Researcher: The target is a bacterial thiol peroxidase, with the sequence: MTERTGITSIKGNPLTLLGEEIKVGQKAPNFKVRTGLAPNTEITLDSSKGKVRVFNVVPSLDTGVCEAQTIRFNEEAVKLGDGVEIMTVSMDLPPAQGRFCGHQLKGAAKIKMASDYAEKSFAMNYGILLKEWQVCGRGVFVVDKNDTVKYVQYCPKIEEQPDFDKALQAIKSLL

The starting minibinder is: MEFDPGFSLFAYEFLLEYGDPDDPDYQEFLRVYRALKRGEPGFDENLLRLIELASRIKRKTFPDI

The two are predicted to dock like this:
Amino acid sequence: MTERTGITSIKGNPLTLLGEEIKVGQKAPNFKVRTGLAPNTEITLDSSKGKVRVFNVVPSLDTGVCEAQTIRFNEEAVKLGDGVEIMTVSMDLPPAQGRFCGHQLKGAAKIKMASDYAEKSFAMNYGILLKEWQVCGRGVFVVDKNDTVKYVQYCPKIEEQPDFDKALQAIKSLL
Amino acid sequence: MEFDPGFSLFAYEFLLEYGDPDDPDYQEFLRVYRALKRGEPGFDENLLRLIELASRIKRKTFPDI
Repeated sequence: MTERTGITSIKGNPLTLLGEEIKVGQKAPNFKVRTGLAPNTEITLDSSKGKVRVFNVVPSLDTGVCEAQTIRFNEEAVKLGDGVEIMTVSMDLPPAQGRFCGHQLKGAAKIKMASDYAEKSFAMNYGILLKEWQVCGRGVFVVDKNDTVKYVQYCPKIEEQPDFDKALQAIKSLL
Repeated sequence: MEFDPGFSLFAYEFLLEYGDPDDPDYQEFLRVYRALKRGEPGFDENLLRLIELASRIKRKTFPDI
């Protein structure tokens, strides 16, 4: 698997991304992410066919920066309406994601939560798997209704929020 | 293989390296993690316990994430 250094870090300490870099204009890779531990909980790229997709990628919902990132996108999802699907992707097990929804989103999530725990297919195919931690890096991907990638951010500092303004600008340009 | 092939605890494995061995939460996390890896009875209770302990450990260990 391709190892990419010099892309992301934590407090000045380099981290390694595994997988190929996703570029604007390419076809969005497929994935299999899960909303539960049961077999019939898979979500793929085609599950959101016909919508603008936003992948809100975080290392873990149990940490403050990840929590704030996800809360912010949940707030934005309310404003953006039904033509956009925002999905949080992390390696947290589906019951842990459910705990987050109950506690931090008060069970009123407008966004979806899905876990890449089973196959790591999202993290590998989107080139956002951290070699050292075996969780996702921090990033945002925007994919249009025709499965074309329109925005990519691999966050250069894990401790910092993504660029919400640029992500939102890209999303709104597709509506 | 003690787990369903579709189930994995790899997202918690990095805590094995970074947890404080003197932290009672980490000590209990290790006990619960190992119980799940071995396929011991009480899967649902142990999984929920693991999730809670991992959350407490992550917040202590990685305050900047």

Modeller: All structures and binding effects discussed here are predicted, not measured.

Researcher: What does I65->D, at the binder's C-terminus, do?

Modeller: It is predicted to be harmful. Binder I65 rests against target I10, T63, W133 and I158, while its backbone hydrogen-bonds to target T63, V65 and C66. With aspartate, the binder cannot be placed reliably. A charge probably suits this largely nonpolar site poorly. The starting design remains the incumbent.

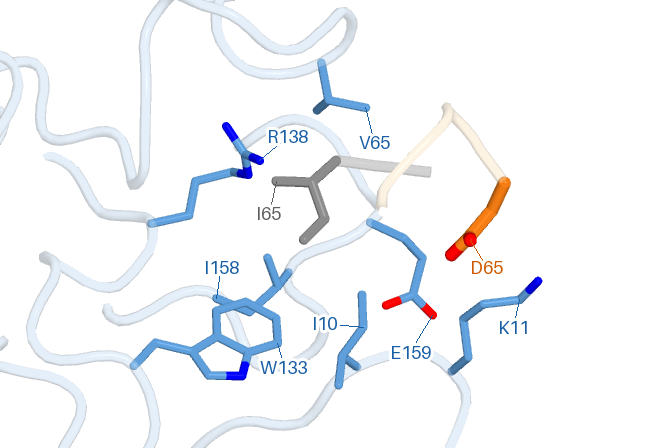
I65->D, overlaid on the earlier pose, with the old side chain gray, the new one orange and target I10, V65, W133 and I158 blue. Here and below, any dashes link polar atoms that lie close in one sampled model; a bond that most other predictions lack is treated as absent in the text.

Researcher: And S55->N, in the binder's third helix?

Modeller: That candidate is predicted to bind far worse. The serine lies against target D62 and hydrogen-bonds to it, whereas asparagine yields no trustworthy pose. Since asparagine can also donate hydrogen bonds, its extra size may be the problem.

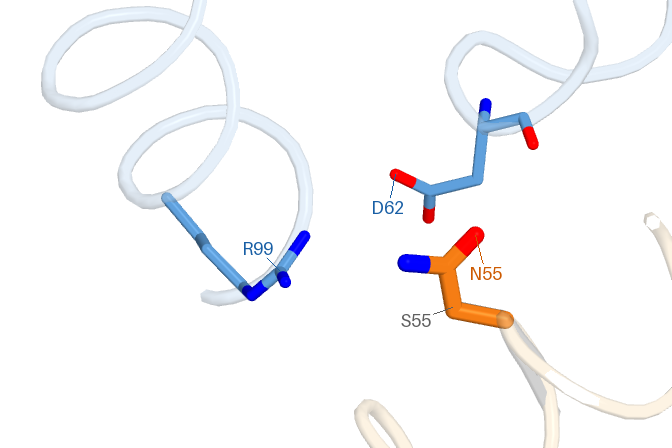
S55->N beside target D62 and R99.

Researcher: What about A11->S in the first helix, together with I65->M?

Modeller: The pair is predicted to be harmless but no improvement, so the incumbent stays. Serine touches target M91 as alanine does. Methionine keeps the contacts with target T63, W133 and I158, trades I10 for P59, and adds a hydrogen bond from its backbone to target R138. Set beside the aspartate result, this suggests that position 65 needs hydrophobic character more than one exact shape.

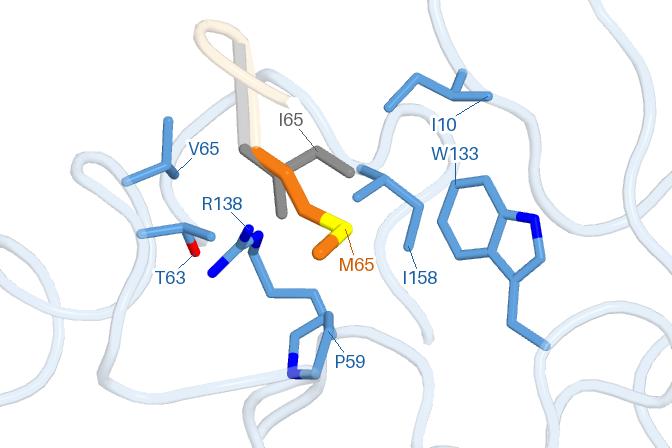
I65->M among target I10, P59, T63, W133, R138 and I158.

Researcher: How does S55->Y fare?

Modeller: It is predicted to destabilize the complex greatly. Where serine bonds to target D62, tyrosine leaves the binding arrangement uncertain. As with asparagine, I infer there is too little room for a larger side chain.

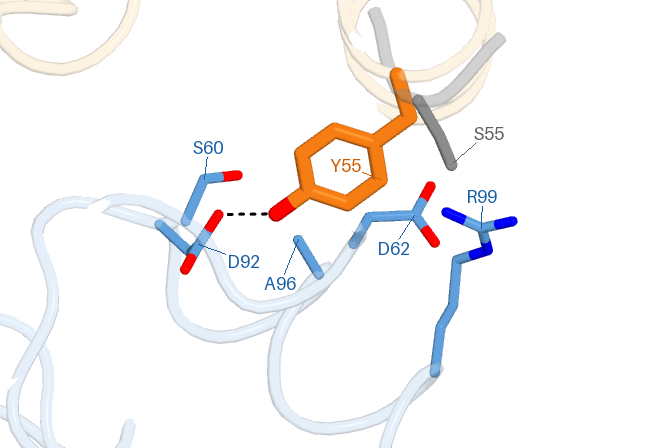
S55->Y with target S60, D62, D92, A96 and R99.

Researcher: Suppose S55->Y comes with Y12->F, in the first helix.

Modeller: The candidate is far inferior by the score. In the incumbent, binder Y12 leans on target L93, but this candidate has no dependable pose to compare. S55->Y is predicted to be very costly alone, so the effect of removing the Y12 hydroxyl is unknown.

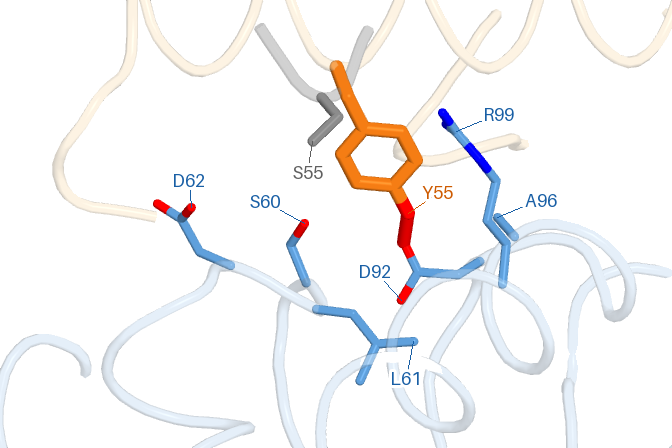
S55->Y near target L61, D62, D92 and R99.

Researcher: What happens with F62->H, in the C-terminal loop?

Modeller: The predicted effect is strongly negative. Binder F62 only brushes target T63 and W133, yet with histidine no credible complex emerges. Such light contacts do not explain so large a loss.

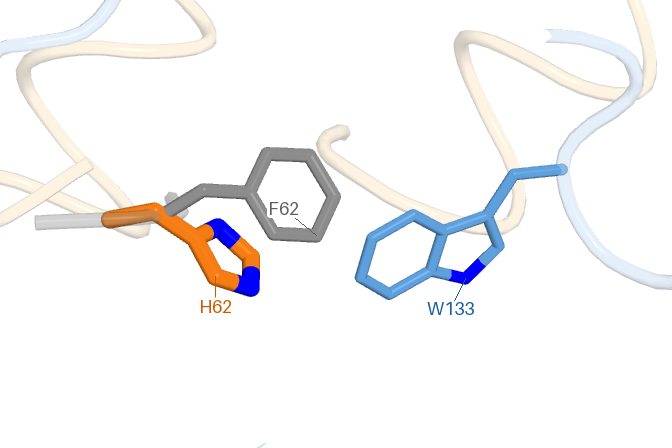
F62->H, overlaid on the earlier pose, beside target W133.

Researcher: And G6->D, in the N-terminal loop, combined with S55->Y?

Modeller: Together they are predicted to be very harmful. Binder G6 just grazes target Y117 and A118, and the altered binder has no convincing placement. The tyrosine at 55 could account for that, leaving the aspartate's own effect unresolved.

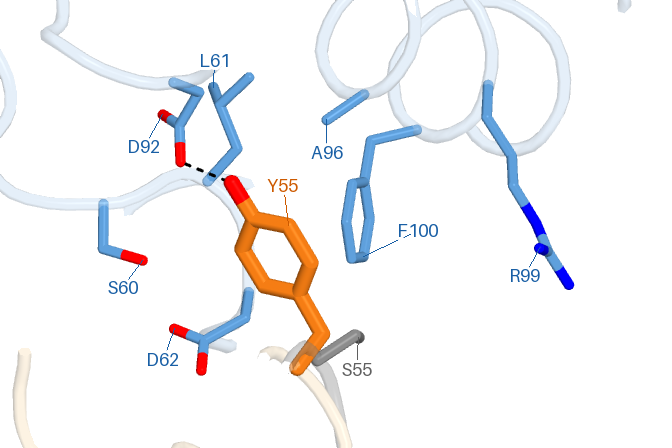
S55->Y amid target D62, D92, A96, R99 and F100.

Researcher: How does K58->R, in the third helix, compare?

Modeller: It is predicted to bind worse. The lysine hydrogen-bonds to target S60 and forms salt bridges with target D62 and D92. Arginine keeps the charge, but its pose is uncertain. Its broad guanidinium group may not fit where a compact amino group reaches all these partners.

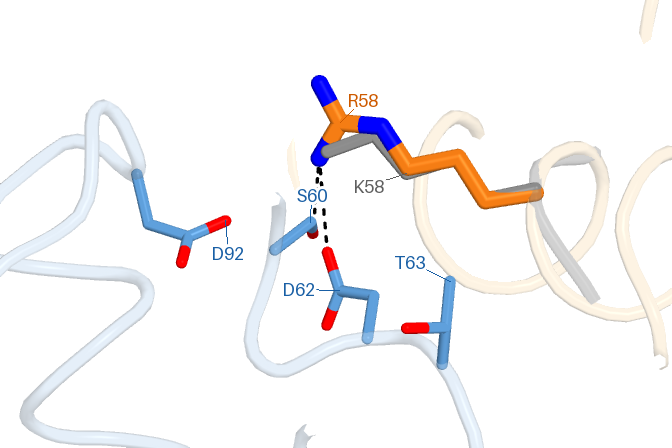
K58->R with target S60, D62, T63 and D92.

Researcher: And next door, R59->K?

Modeller: This substitution is predicted to destabilize the complex. Arginine hydrogen-bonds to the backbone of target D62 and pairs with target E67. Lysine still touches D62 but makes neither bond, and it brings its positive charge near target R99. Binder K58 also loses its salt bridge to D62. Arginine's reach and multiple donors appear to matter, and the starting design is still the incumbent.

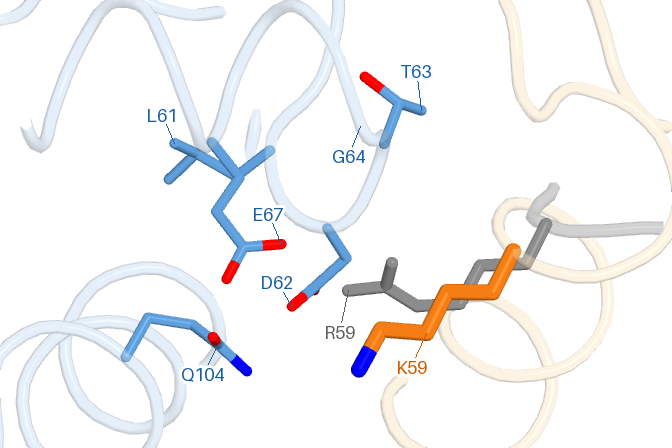
R59->K near target L61, D62, T63 and E67.

Researcher: What comes of I51->T, earlier in that helix?

Modeller: The candidate is predicted to bind better and becomes the incumbent. Isoleucine sits against target P95 and A96. Threonine sits against target L93 and A96, and hydrogen-bonds to target R99 through both side chain and backbone. Binder Y12 gains a hydrogen bond to the L93 backbone and binder L47 now meets L93, while binder E52 loses its salt bridge with R99. Threonine plausibly suits this border between nonpolar and charged surface because it offers both a methyl and a hydroxyl.

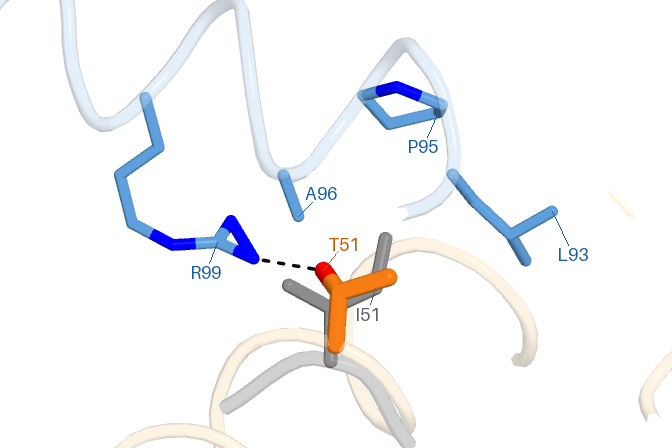
I51->T among target L93, P95, A96 and R99.

Researcher: On that background, what does F62->Y do?

Modeller: Its predicted effect is negative. Either ring makes only glancing contact with target T63, so the contacts give no explanation. Histidine and tyrosine are both more polar than phenylalanine, which may mean this loop position prefers a plain hydrophobic ring.

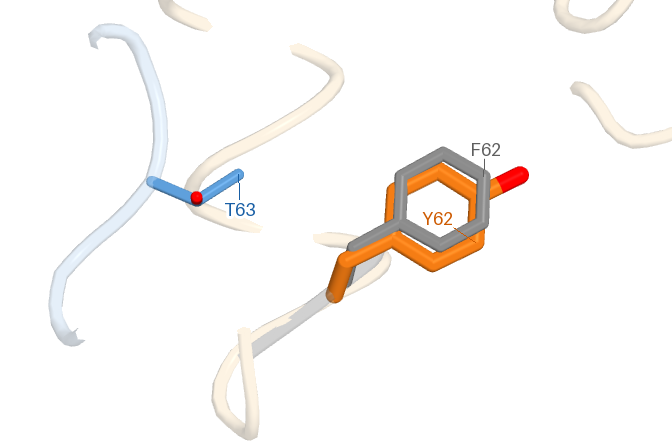
F62->Y beside target T63.

Researcher: What about E52->Q, in the third helix?

Modeller: The predicted effect is about neutral, and the incumbent keeps E52. Glutamate now only skims target R99, as does glutamine. With the salt bridge already gone, the charge seems to contribute little.

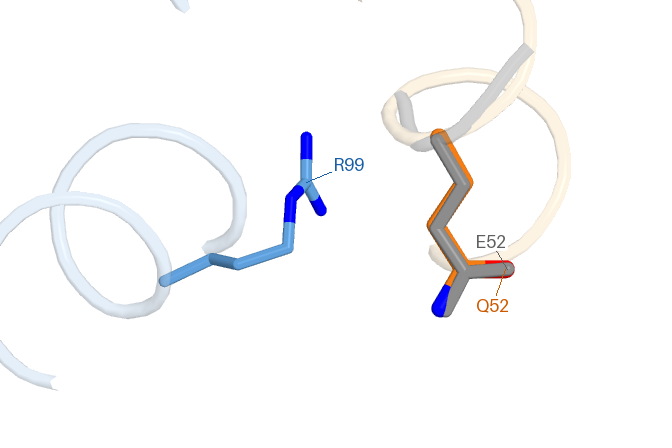
E52->Q beside target R99.

Researcher: And F7->V, in the loop before the first helix?

Modeller: It is predicted to be helpful and is carried forward. Phenylalanine presses against target L37, L93 and Y117, whereas valine hardly reaches them. Reduced contact does not itself explain a gain, though the smaller residue might let its neighbours settle more comfortably.

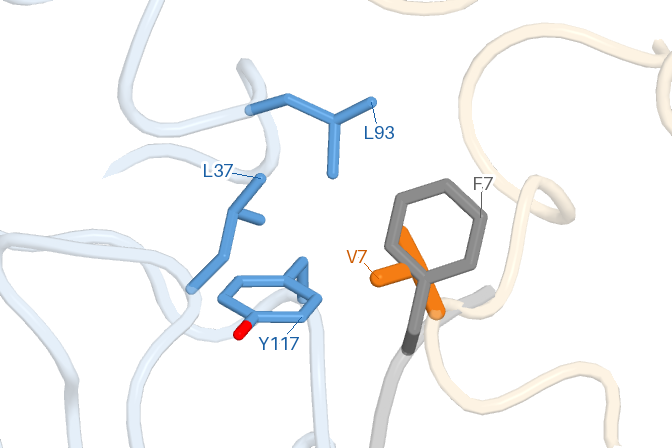
F7->V with target L37, L93 and Y117.

Researcher: How do F10->M and F14->Y, both in the first helix, fare together?

Modeller: They are predicted to stabilize the complex, giving a new incumbent. Methionine keeps the contacts with target K120 and Q134 but gives up M91 and Y117. Tyrosine lies against target W133 as phenylalanine does. Elsewhere, binder E2 gains contacts with target R34 and P39 and a backbone-to-backbone hydrogen bond with target L37, while binder L47 leaves target L93. The benefit may come from a better-seated N-terminus, but neither substitution can be credited alone.

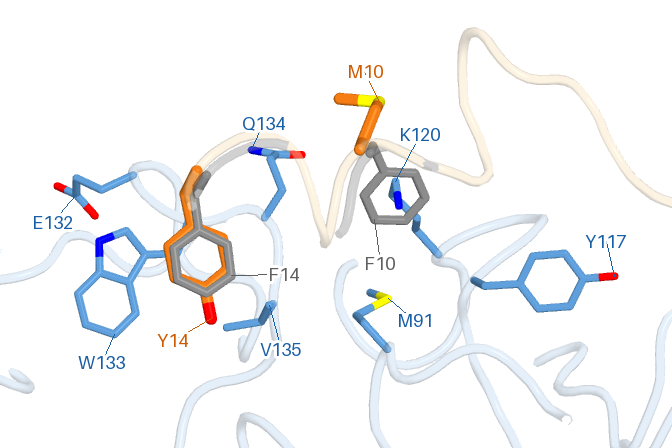
F10->M and F14->Y with target M91, Y117, K120, W133 and Q134.

Researcher: What about E2->N near the N-terminus, with S8->I in the first helix?

Modeller: That candidate is predicted to bind much worse. Asparagine keeps only the contact with target P39, losing R34 and the backbone hydrogen bonds to target L37 and Y117. Binder position 8 shifts from target Y117 to L93. Although binder V7 now meets Y117, binder M10 loses target K120 and Q134, and binder A11 loses target M91. The first helix seems to be dislodged, and either substitution could be responsible.

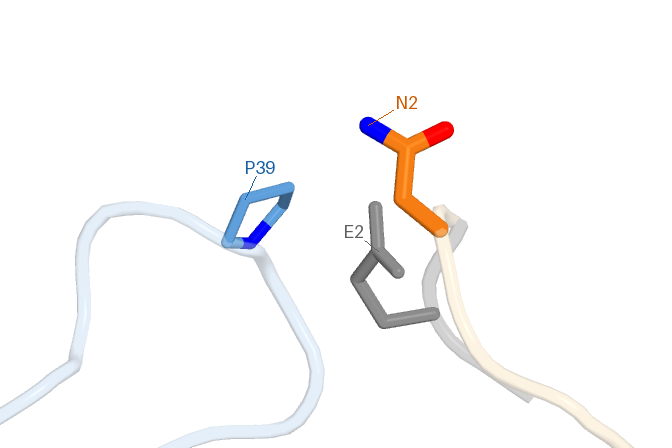
E2->N, with the old binder overlaid on the new pose, beside target P39.

Researcher: What does K58->G do in the third helix?

Modeller: It is far inferior by the score. Glycine scarcely touches target D62 and T63, and the lysine's bonds to target S60, D62 and D92 vanish. Binder R59 now bonds to the D62 backbone through its own backbone instead of its side chain. Glycine may also weaken the helix. Taken with the arginine result, this suggests that both lysine's charge and its shape count.

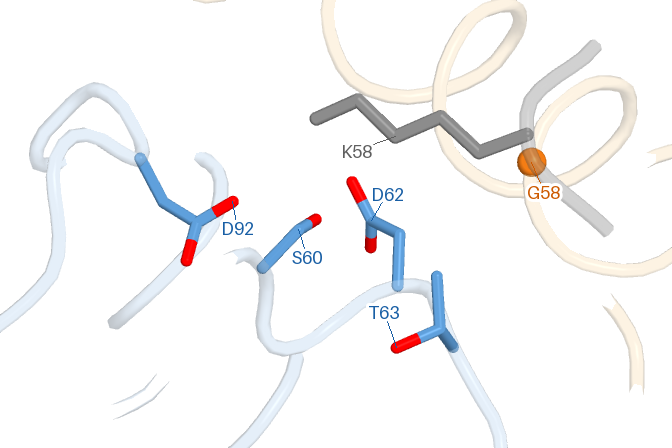
K58->G with target S60, D62, T63 and D92.

Researcher: And A11->L in the first helix, with T51->I in the third?

Modeller: The predicted effect is strongly negative. Leucine contacts target L93 and Y117 instead of M91. Isoleucine returns to target P95 and A96, giving up L93 and the hydrogen bond to R99. Some new contacts appear, such as binder F3 with target L37, but binder M1 and E2 lose their hold on L37, and E2 leaves target R34. Undoing the earlier threonine gain probably costs something, and leucine's bulk may add to it, but their shares cannot be separated.

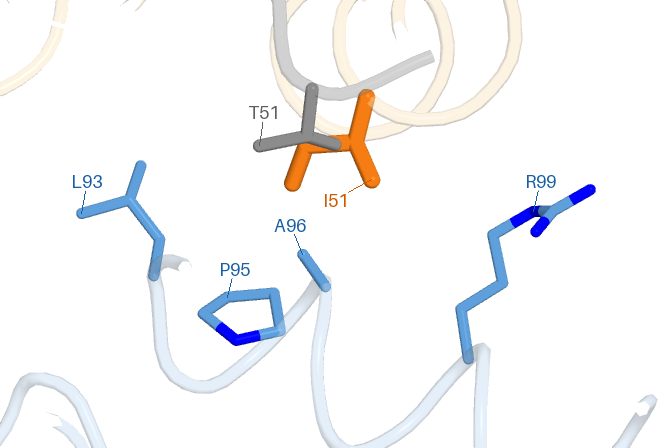
T51->I among target L93, P95, A96 and R99.

Researcher: Which design is best overall?

Modeller: The incumbent carrying F7->V, F10->M, F14->Y and I51->T. It is predicted to bind far better than the start, and its interface is modelled with confidence. Its sequence is: MEFDPGVSLMAYEYLLEYGDPDDPDYQEFLRVYRALKRGEPGFDENLLRLTELASRIKRKTFPDI

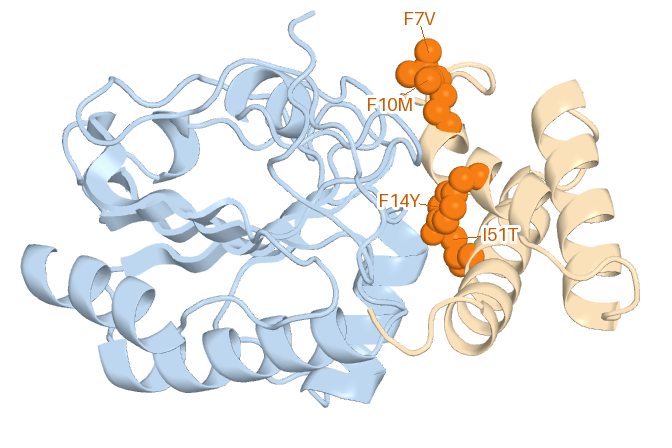
The final complex, with the target pale blue, the binder pale orange and the side chains that differ from the start as orange spheres.

Researcher: So what does this target want from a binder?

Modeller: The predictions favor a precise polar cluster around target D62: a small serine at binder position 55, a lysine at 58 that also reaches target S60 and D92, and an arginine at 59 paired with target E67. Nearby, they favor threonine over isoleucine at 51, touching target L93 and A96 while hydrogen-bonding to R99.

In the binder's tail, they favor phenylalanine at 62 and a hydrophobic residue at 65, isoleucine or methionine, with its backbone bonded to target V65 and C66. At the other end, they favor valine over phenylalanine at 7, and methionine at 10 together with tyrosine at 14. A small residue at 11 facing target M91 and a backbone bond from binder E2 to target L37 also look useful, though that evidence comes from paired substitutions.

They argue against larger side chains at 55, a negative charge at 65, more polar rings at 62 and glycine at 58. Even swapping lysine and arginine at 58 or 59, which preserves the charge, is predicted to weaken binding.